# Designing a nanobody against a Sphingomonas tail assembly chaperone

The target, a tail assembly chaperone from Sphingomonas: MLLSRDAILAAPIPTSDVEVPEWGGTVRIRALSARARVDLLDAIYANDAAHTAWKEDQALPEVEREGLPRVDLYEQAILTVIFGIVDENGDQMFSVADYDAFAELDYQTIVSLWQAMQEHARRDPESLKKNSAPARKGASSSGSLSRSAKR

The starting nanobody, numbered sequentially along its chain: EVQVVESGGGLVQPGGSLRLSCAASGFDLSDPNISVGWYRQAPGNQHERVAIITYSGKSYYPDSVKGRFTISRDNAKNTGYLQMNSLKSEDTAVYYCATKYVSEDGEFTDYWGQGTQVTVSS

In silico complex, binder last:
């Protein structure tokens, strides 16, 4: 049966249900969509910019400071899990606004959910196909930068 | 082979301008899961991020360069750019282009160029 245009565009991205005994229930996860990955990158860079602004404010003499609030850097595992958890409709359940709440959860549980996301991606043949660019760390690029970078 | 190559560095007087280029090969800068960034390192210092642009078009700069530097990209040429205006002696450094890719399972991969020297001196 050939799928219609609307059926293809409405097709849900595959999910997996993961039991989390320490939470007394099941969490539904998905491989990160292209949109979720864009949002994750935007969140990381916005967080880095805010952290940098806070540090620059702290470096000023106290009387010259704007008094920016402290901003800590996001933990990648926590942020990734936030974007990977979906509801029964496959819609993202949490957002960056939930980071502080997630940061108070048991970190081992968060790592287990992230590991489940990695296993989900490996088992789905379409999810195993990575974007054509870039698929590897450039050791020569990183090595060159490290060598030319000051110690 | 996946790589980025910087060009456009050189010697310039204070108050001058330069435009750096970051030519990508082996991958497509129009990929929504790739961000482009510019970093610099002066002798004796750590790397400093000076500009990032994401697929969504959001750009980020530290205060030290904000208002003077502008990051952009030209997807048709598969090239990122850093326009540097009102250059100061403290902008003297090796400038590196770097990309960050995030996979479907949330893992990051970074690719760095070899750098291009910028020297601001009278």
């Amino acid at each position: 049966m050939l799928l219609s245009r609307d059926a293809i565009l409405a097709a849900p991205i595959p999910t997996s249900d993961v039991e989390v005994p320490e939470w007394g229930g099941t969490v539904r996860i998905r491989a990160l969509s292209a949109r979720a990955r864009v949002d994750l990158l935007d969140a990381i860079y916005a967080n880095d910019a805010a952290h940098t602004a806070w540090k620059e404010d702290q470096a000023l003499p106290e009387v010259e400071r704007e008094g920016l609030p402290r901003v800590d850097l996001y933990e990648q595992a926590i942020l990734t899990v936030i974007f990977g958890i979906v509801d029964e409709n496959g819609d993202q359940m949490f957002s960056v606004a939930d980071y502080d709440a997630f940061a108070e959860l048991d970190y081992q549980t968060i790592v287990s959910l992230w590991q489940a996301m990695q296993e989900h991606a490996r088992r789905d043949p379409e999810s195993l196909k990575k974007n054509s660019a870039p698929a590897r760390k450039g050791a020569s690029s990183s090595g060159s930068l490290s060598r030319s970078a000051k110690r | 082979e996946v790589q980025v190559v910087e060009s456009g560095g050189g010697l310039v007087q204070p108050g001058g301008s330069l435009r750096l280029s970051c030519a990508a090969s082996g991958f497509d800068l129009s990929d929504p899961n790739i961000s482009v960034g510019w970093y610099r390192q002066a002798p004796g210092n750590q790397h400093e991020r000076v500009a990032i642009i994401t697929y969504s078009g959001k750009s980020y700069y530290p205060d030290s360069v904000k208002g003077r530097f502008t990051i952009s990209r030209d997807n048709a040429k598969n090239t990122g750019y850093l326009q540097m205006n009102s250059l100061k002696s403290e902008d003297t450094a090796v400038y590196y282009c770097a990309t960050k890719y995030v996979s479907e399972d949330g893992e990051f991969t970074d690719y760095w160029g070899q750098g291009t020297q910028v020297t601001v001196s009278s």

All structures and binding effects described here are computed predictions, not measurements.

## Design 1: Asn33→Ala/Glu104→Gln

Binder Asn33, in CDR1, hydrogen-bonds to target Arg37, while Glu104, in CDR3, pairs backbone to backbone with target Leu32. Together the swaps are predicted to boost binding, and this design becomes the running best.

In a shifted pose, Ala33 still rests against Arg37. Gln104 keeps the backbone bond and reaches target Arg37 and Ser127. These added contacts may help, but neither swap is tested alone.

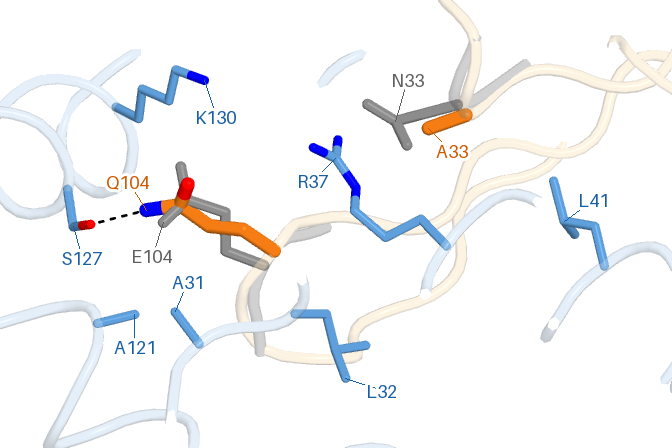
Asn33→Ala/Glu104→Gln, with old side chains gray, new ones orange, and target residues including Leu32, Arg37 and Ser127 blue. Only one of the repeated predictions is pictured each time, with dashes for its possible hydrogen bonds; some don't hold up in repeat predictions, and the text doesn't count them.

## Design 2: Val102→Trp/Asp110→Ser

In CDR3, Val102 nestles against target Arg37 and Leu41, its backbone hydrogen-bonding to Arg37. Binder Asp110 has no steady partner. The design ranks far worse than the running best.

No reliable pose emerges. Tryptophan may be too bulky for valine's place, although losing Asp110 could also matter.

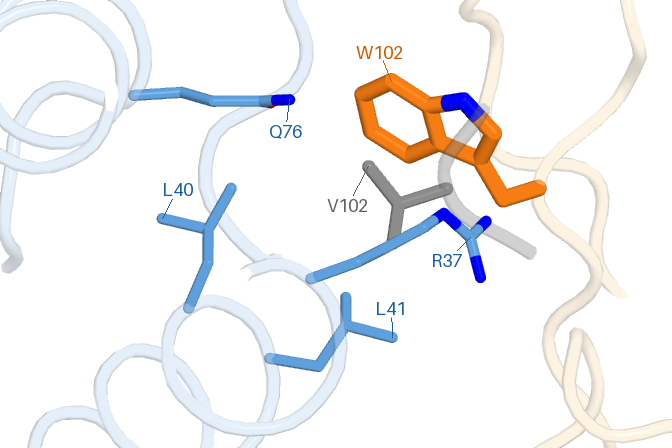
Val102→Trp beside target Arg37, Leu40, Leu41 and Gln76.

## Design 3: Thr54→Phe/Phe108→Met

Thr54, in CDR2, hydrogen-bonds to target Asp42, and Phe108, in CDR3, lies against target Leu40, Ile44 and Gln76. This pair is expected to reduce affinity sharply.

The binder cannot be placed with confidence. One plausible cause is that phenylalanine puts a large ring where a small hydroxyl served Asp42.

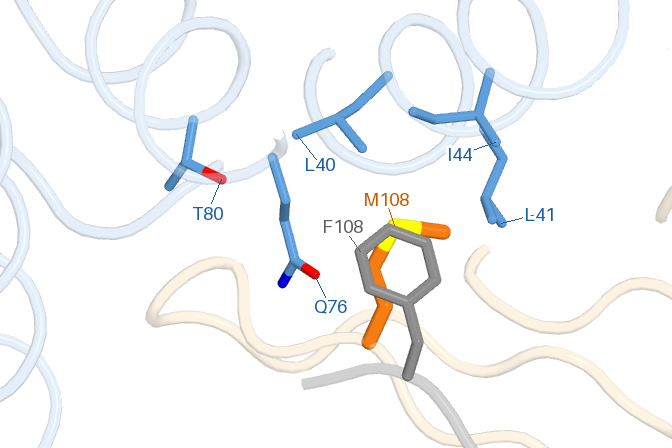
Phe108→Met among target Leu40, Ile44 and Gln76.

## Design 4: Thr54→Val/Gln104→Leu

The side chains of binder Thr54 and Gln104 hydrogen-bond to target Asp42 and Ser127, respectively. Making both nonpolar is predicted to diminish binding.

The pose moves and Val54 meets target Tyr45, while Asp42 loses its links to binder positions 54, 56 and 58. Leu104 retains the backbone bond but loses Ser127. Valine is about threonine's size, so the missing hydroxyl is a reasonable suspect, though either swap could contribute.

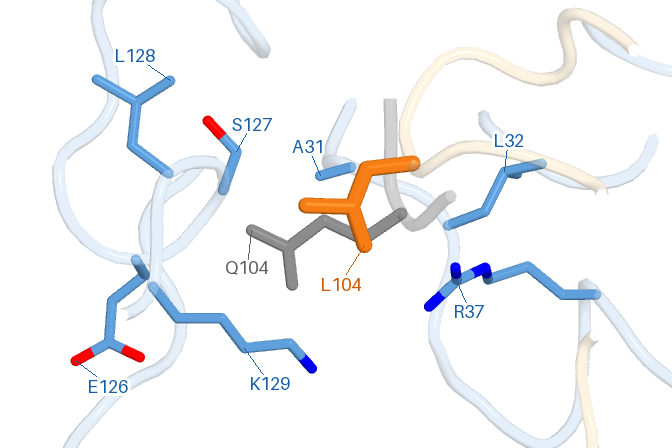
Gln104→Leu near target Leu32, Arg37 and Ser127.

## Design 5: Ile52→Leu/Phe108→Ile

Ile52, in CDR2, leans on target Tyr45, while binder Phe108 covers target Leu40, Ile44 and Gln76. Both swaps preserve hydrophobic character, yet the design ranks far worse.

Leu52 still meets Tyr45 in an altered pose, but Ile108 reaches only Gln76. Isoleucine, shorter and branched near the backbone, may leave the nonpolar patch uncovered. A cost from Leu52 remains possible.

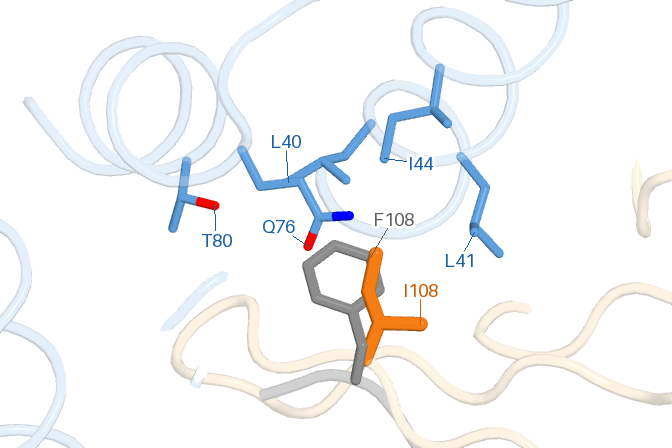
Phe108→Ile with target Leu40, Ile44 and Gln76.

## Design 6: Asp110→Arg

This swap reverses the charge of a CDR3 residue with no lasting target contact. It is expected to hurt binding.

Arg110 only grazes target Tyr45, Ser146 and Arg147. Binder Lys100 gains a hydrogen bond to target Gln76, while Gln104 leaves target Arg37. The contacts offer no clear explanation, though the target's basic tail may prefer an acidic neighbour.

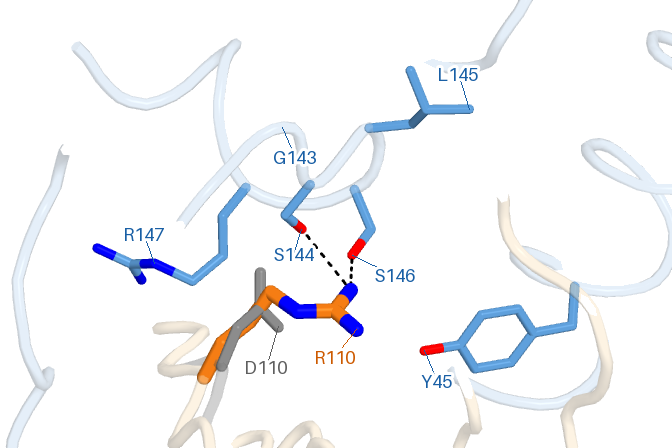
Asp110→Arg near target Tyr45, Ser146 and Arg147.

## Design 7: Lys58→Arg/Lys100→Asn

Lys58, in CDR2, forms a salt bridge with target Asp42, and Lys100, in CDR3, lies along target Leu41 and Tyr45. The result ranks worse than the running best.

Arg58 preserves the bridge as the pose shifts. Asn100 hydrogen-bonds to Tyr45 and touches target Leu145, but gives up lysine's packing. Lysine's long hydrocarbon stem probably suits that surface better than a short amide, although the two swaps cannot be separated.

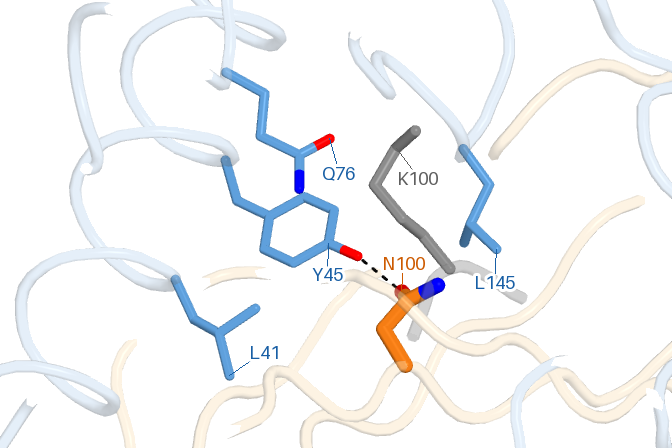
Lys100→Asn with target Leu41, Tyr45, Gln76 and Leu145.

## Design 8: Pro32→Ile/Phe108→Met

Pro32, in CDR1, just brushes target Ala34 and Val38; binder Phe108 sits on target Leu40, Ile44 and Gln76. Predicted binding is essentially unchanged, and neither swap is kept.

Ile32 settles against Ala34 and Val38, but binder Tyr55 loses Val38, so gains and losses may cancel. Met108 holds Ile44 and Gln76. Methionine appears tolerated, which points to Phe54 as the likelier problem in design 3.

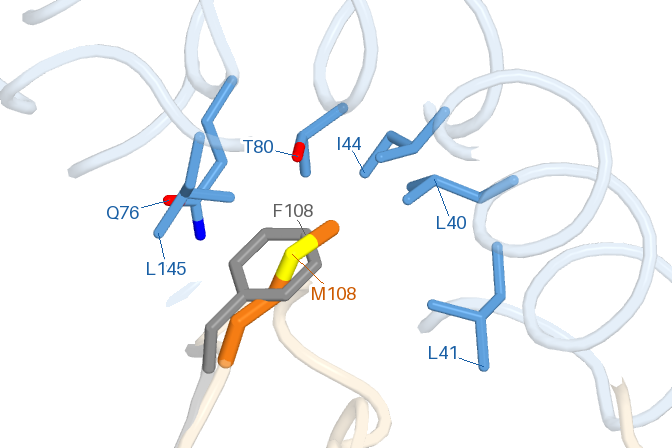
Phe108→Met beside target Leu40, Ile44, Gln76 and Leu145.

## Design 9: Ser35→Phe/Thr54→Lys

Ser35, in CDR1, touches and hydrogen-bonds to target Tyr45, while binder Thr54 bonds to target Asp42. The swaps are predicted to diminish binding greatly.

There is no dependable pose to inspect. Crowding is a likely cause, since both positions trade small side chains for large ones.

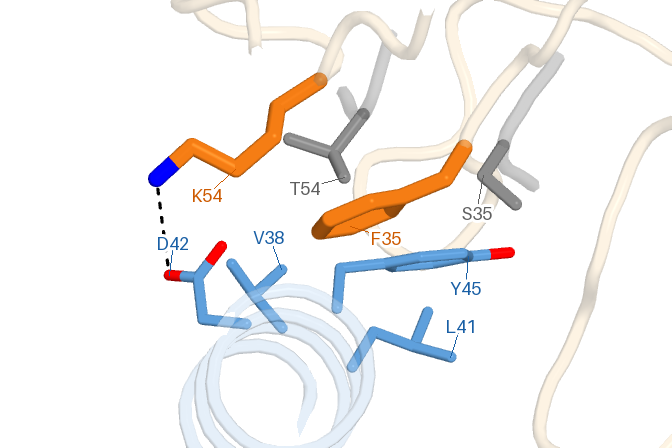
Ser35→Phe/Thr54→Lys with target Val38, Leu41, Asp42 and Tyr45.

## Design 10: Ser35→Ala

Here binder Ser35 loses only the hydroxyl that bonds to target Tyr45. The swap is expected to enhance affinity and joins the running best.

Ala35 stays against Tyr45, while binder Tyr101 and Gln104 lose contacts with target Arg37. No new contact explains the gain. Perhaps burying the hydroxyl costs more in lost hydration than its hydrogen bond repays, making a small nonpolar group preferable.

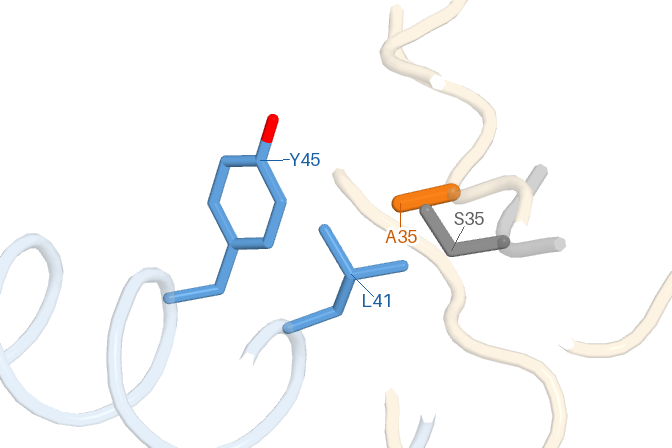
Ser35→Ala beside target Leu41 and Tyr45.

## Design 11: Pro32→Ile/Ala33→Asp

Binder Pro32 now skims target Val38 and Leu41, and Ala33 rests on target Arg37. Replacing both is expected to hurt binding.

Ile32 contacts target Ala34 and Asp33 forms a salt bridge with Arg37, but the pose changes and binder Val102 loses its backbone bond to that arginine. Since Ile32 seems tolerated in design 8, the aspartate may be drawing Arg37 away from a more useful partner.

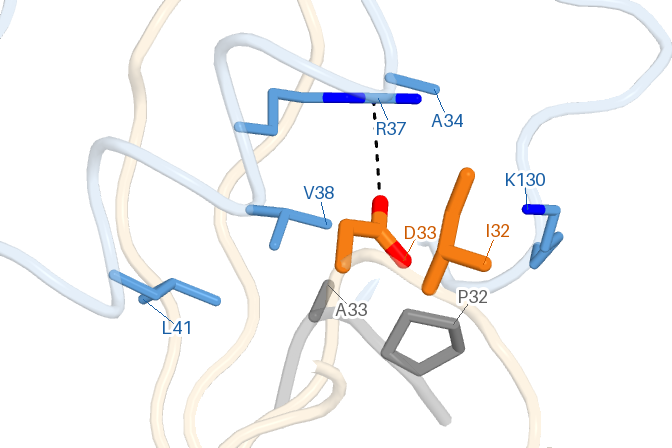
Pro32→Ile/Ala33→Asp near target Ala34, Arg37 and Val38.

## Design 12: Tyr55→Phe

Tyr55, in CDR2, lies against target Val38. Without its hydroxyl the design ranks about the same, so the running best keeps tyrosine.

Phe55 maintains the contact despite a shift in pose, suggesting that the ring does the work.

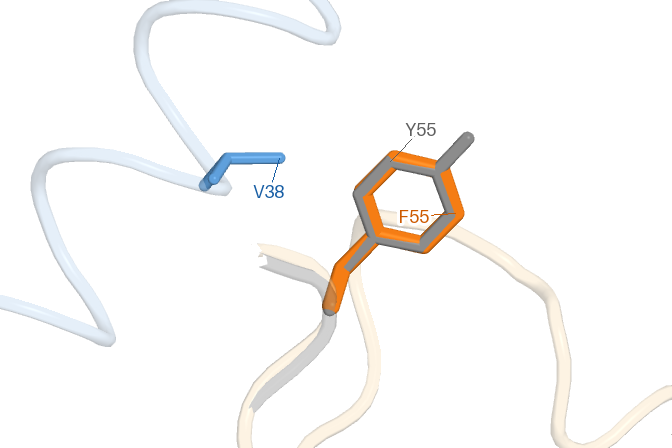
Tyr55→Phe next to target Val38.

## Design 13: Gln104→Glu/Phe108→Met

Binder Gln104 now touches target Ala31 and shares a backbone bond with target Leu32. Phe108 still covers target Leu40, Ile44 and Gln76. The pair is predicted to boost binding, and both swaps carry forward.

Glu104, the starting residue, keeps the backbone bond, and Met108 contacts Ile44 and Gln76. Binder Thr54 picks up target Leu41, and the backbone of binder Asp105 bonds to target Trp114. Flexible methionine may let CDR3 settle, or glutamate may suit nearby target Arg37; neither effect is isolated.

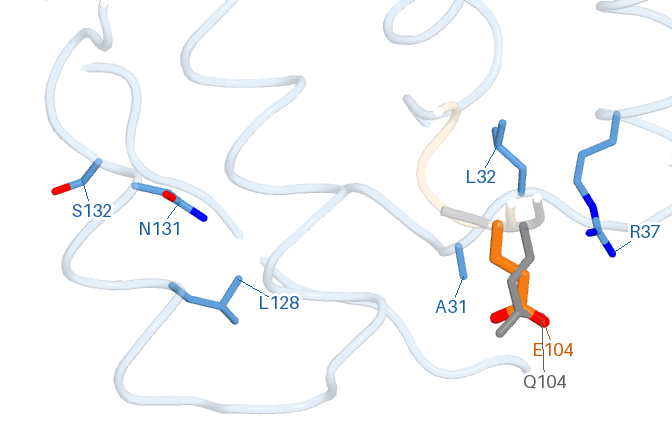
Gln104→Glu with target Ala31, Leu32 and Arg37.

## Design 14: Tyr60→Phe/Glu107→Leu

Tyr60, in CDR2, contacts target Tyr45 and Ala46, and Glu107, in CDR3, hydrogen-bonds to target Gln118. Expected affinity hardly moves, and the running best stands.

With the pose adjusted, Phe60 adds target Ala49, while Leu107 exchanges the hydrogen bond for contact with target Trp114. New packing may roughly offset the lost polar interaction.

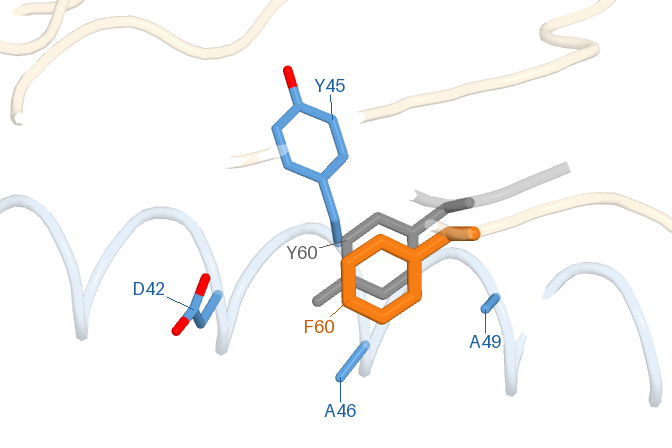
Tyr60→Phe near target Tyr45, Ala46 and Ala49.

## Design 15: Ser56→Arg/Asp110→Pro

Ser56, in CDR2, hydrogen-bonds to target Asp42, while binder Asp110 still lacks a stable partner. These swaps are expected to reduce affinity severely.

Arg56 touches target Val38 and forms salt bridges with target Asp39 and Asp42, and Pro110 makes no steady contact. However, binder Thr54 and Lys100 lose target Leu41 and Tyr45, respectively. The contacts hardly explain so large a drop; proline may distort CDR3, or arginine may crowd CDR2.

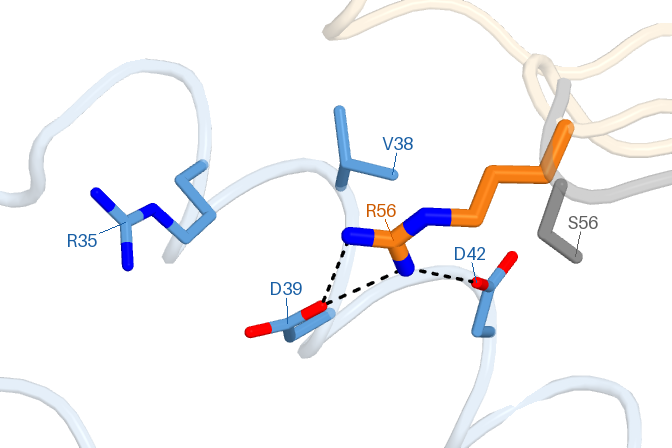
Ser56→Arg with target Arg35, Val38, Asp39 and Asp42.

## The overall best design

Design 13 is the best overall. It carries Asn33→Ala/Ser35→Ala/Phe108→Met, ranks far better than the start, and has a confidently predicted interface.

Its sequence: EVQVVESGGGLVQPGGSLRLSCAASGFDLSDPAIAVGWYRQAPGNQHERVAIITYSGKSYYPDSVKGRFTISRDNAKNTGYLQMNSLKSEDTAVYYCATKYVSEDGEMTDYWGQGTQVTVSS

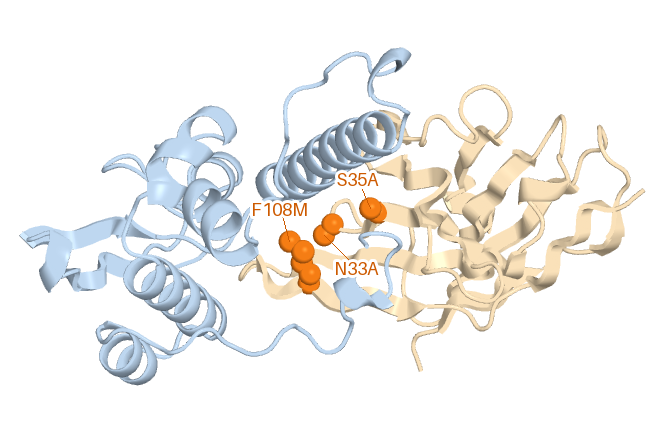
The final complex, with the target pale blue, the binder pale orange and side chains that differ from the start as orange spheres.

## What this target wants from a binder

The predictions favor close packing along the target helix spanning Arg37 to Tyr45. On the binder, that means small residues at 33 and 35, with alanine's benefit isolated only at 35, plus the nonpolar surfaces of Ile52, Val102 and the Lys100 stem. Either tyrosine or phenylalanine serves at 55 and 60. At 108, methionine or phenylalanine reaches target Ile44, whereas isoleucine falls short.

The best-ranked designs also keep their polar anchors: binder Thr54, Ser56 and Lys58 around target Asp42, and backbone bonds from binder positions 102 and 104 to target Arg37 and Leu32.

The predictions argue against replacing binder Asp110 and, on the evidence of paired swaps, against bulk at 35, 54, 56 or 102, losing the hydroxyl at 54, shortening Lys100, or placing an acid at 33. They favor preserving the existing fit over adding salt bridges that may disturb it.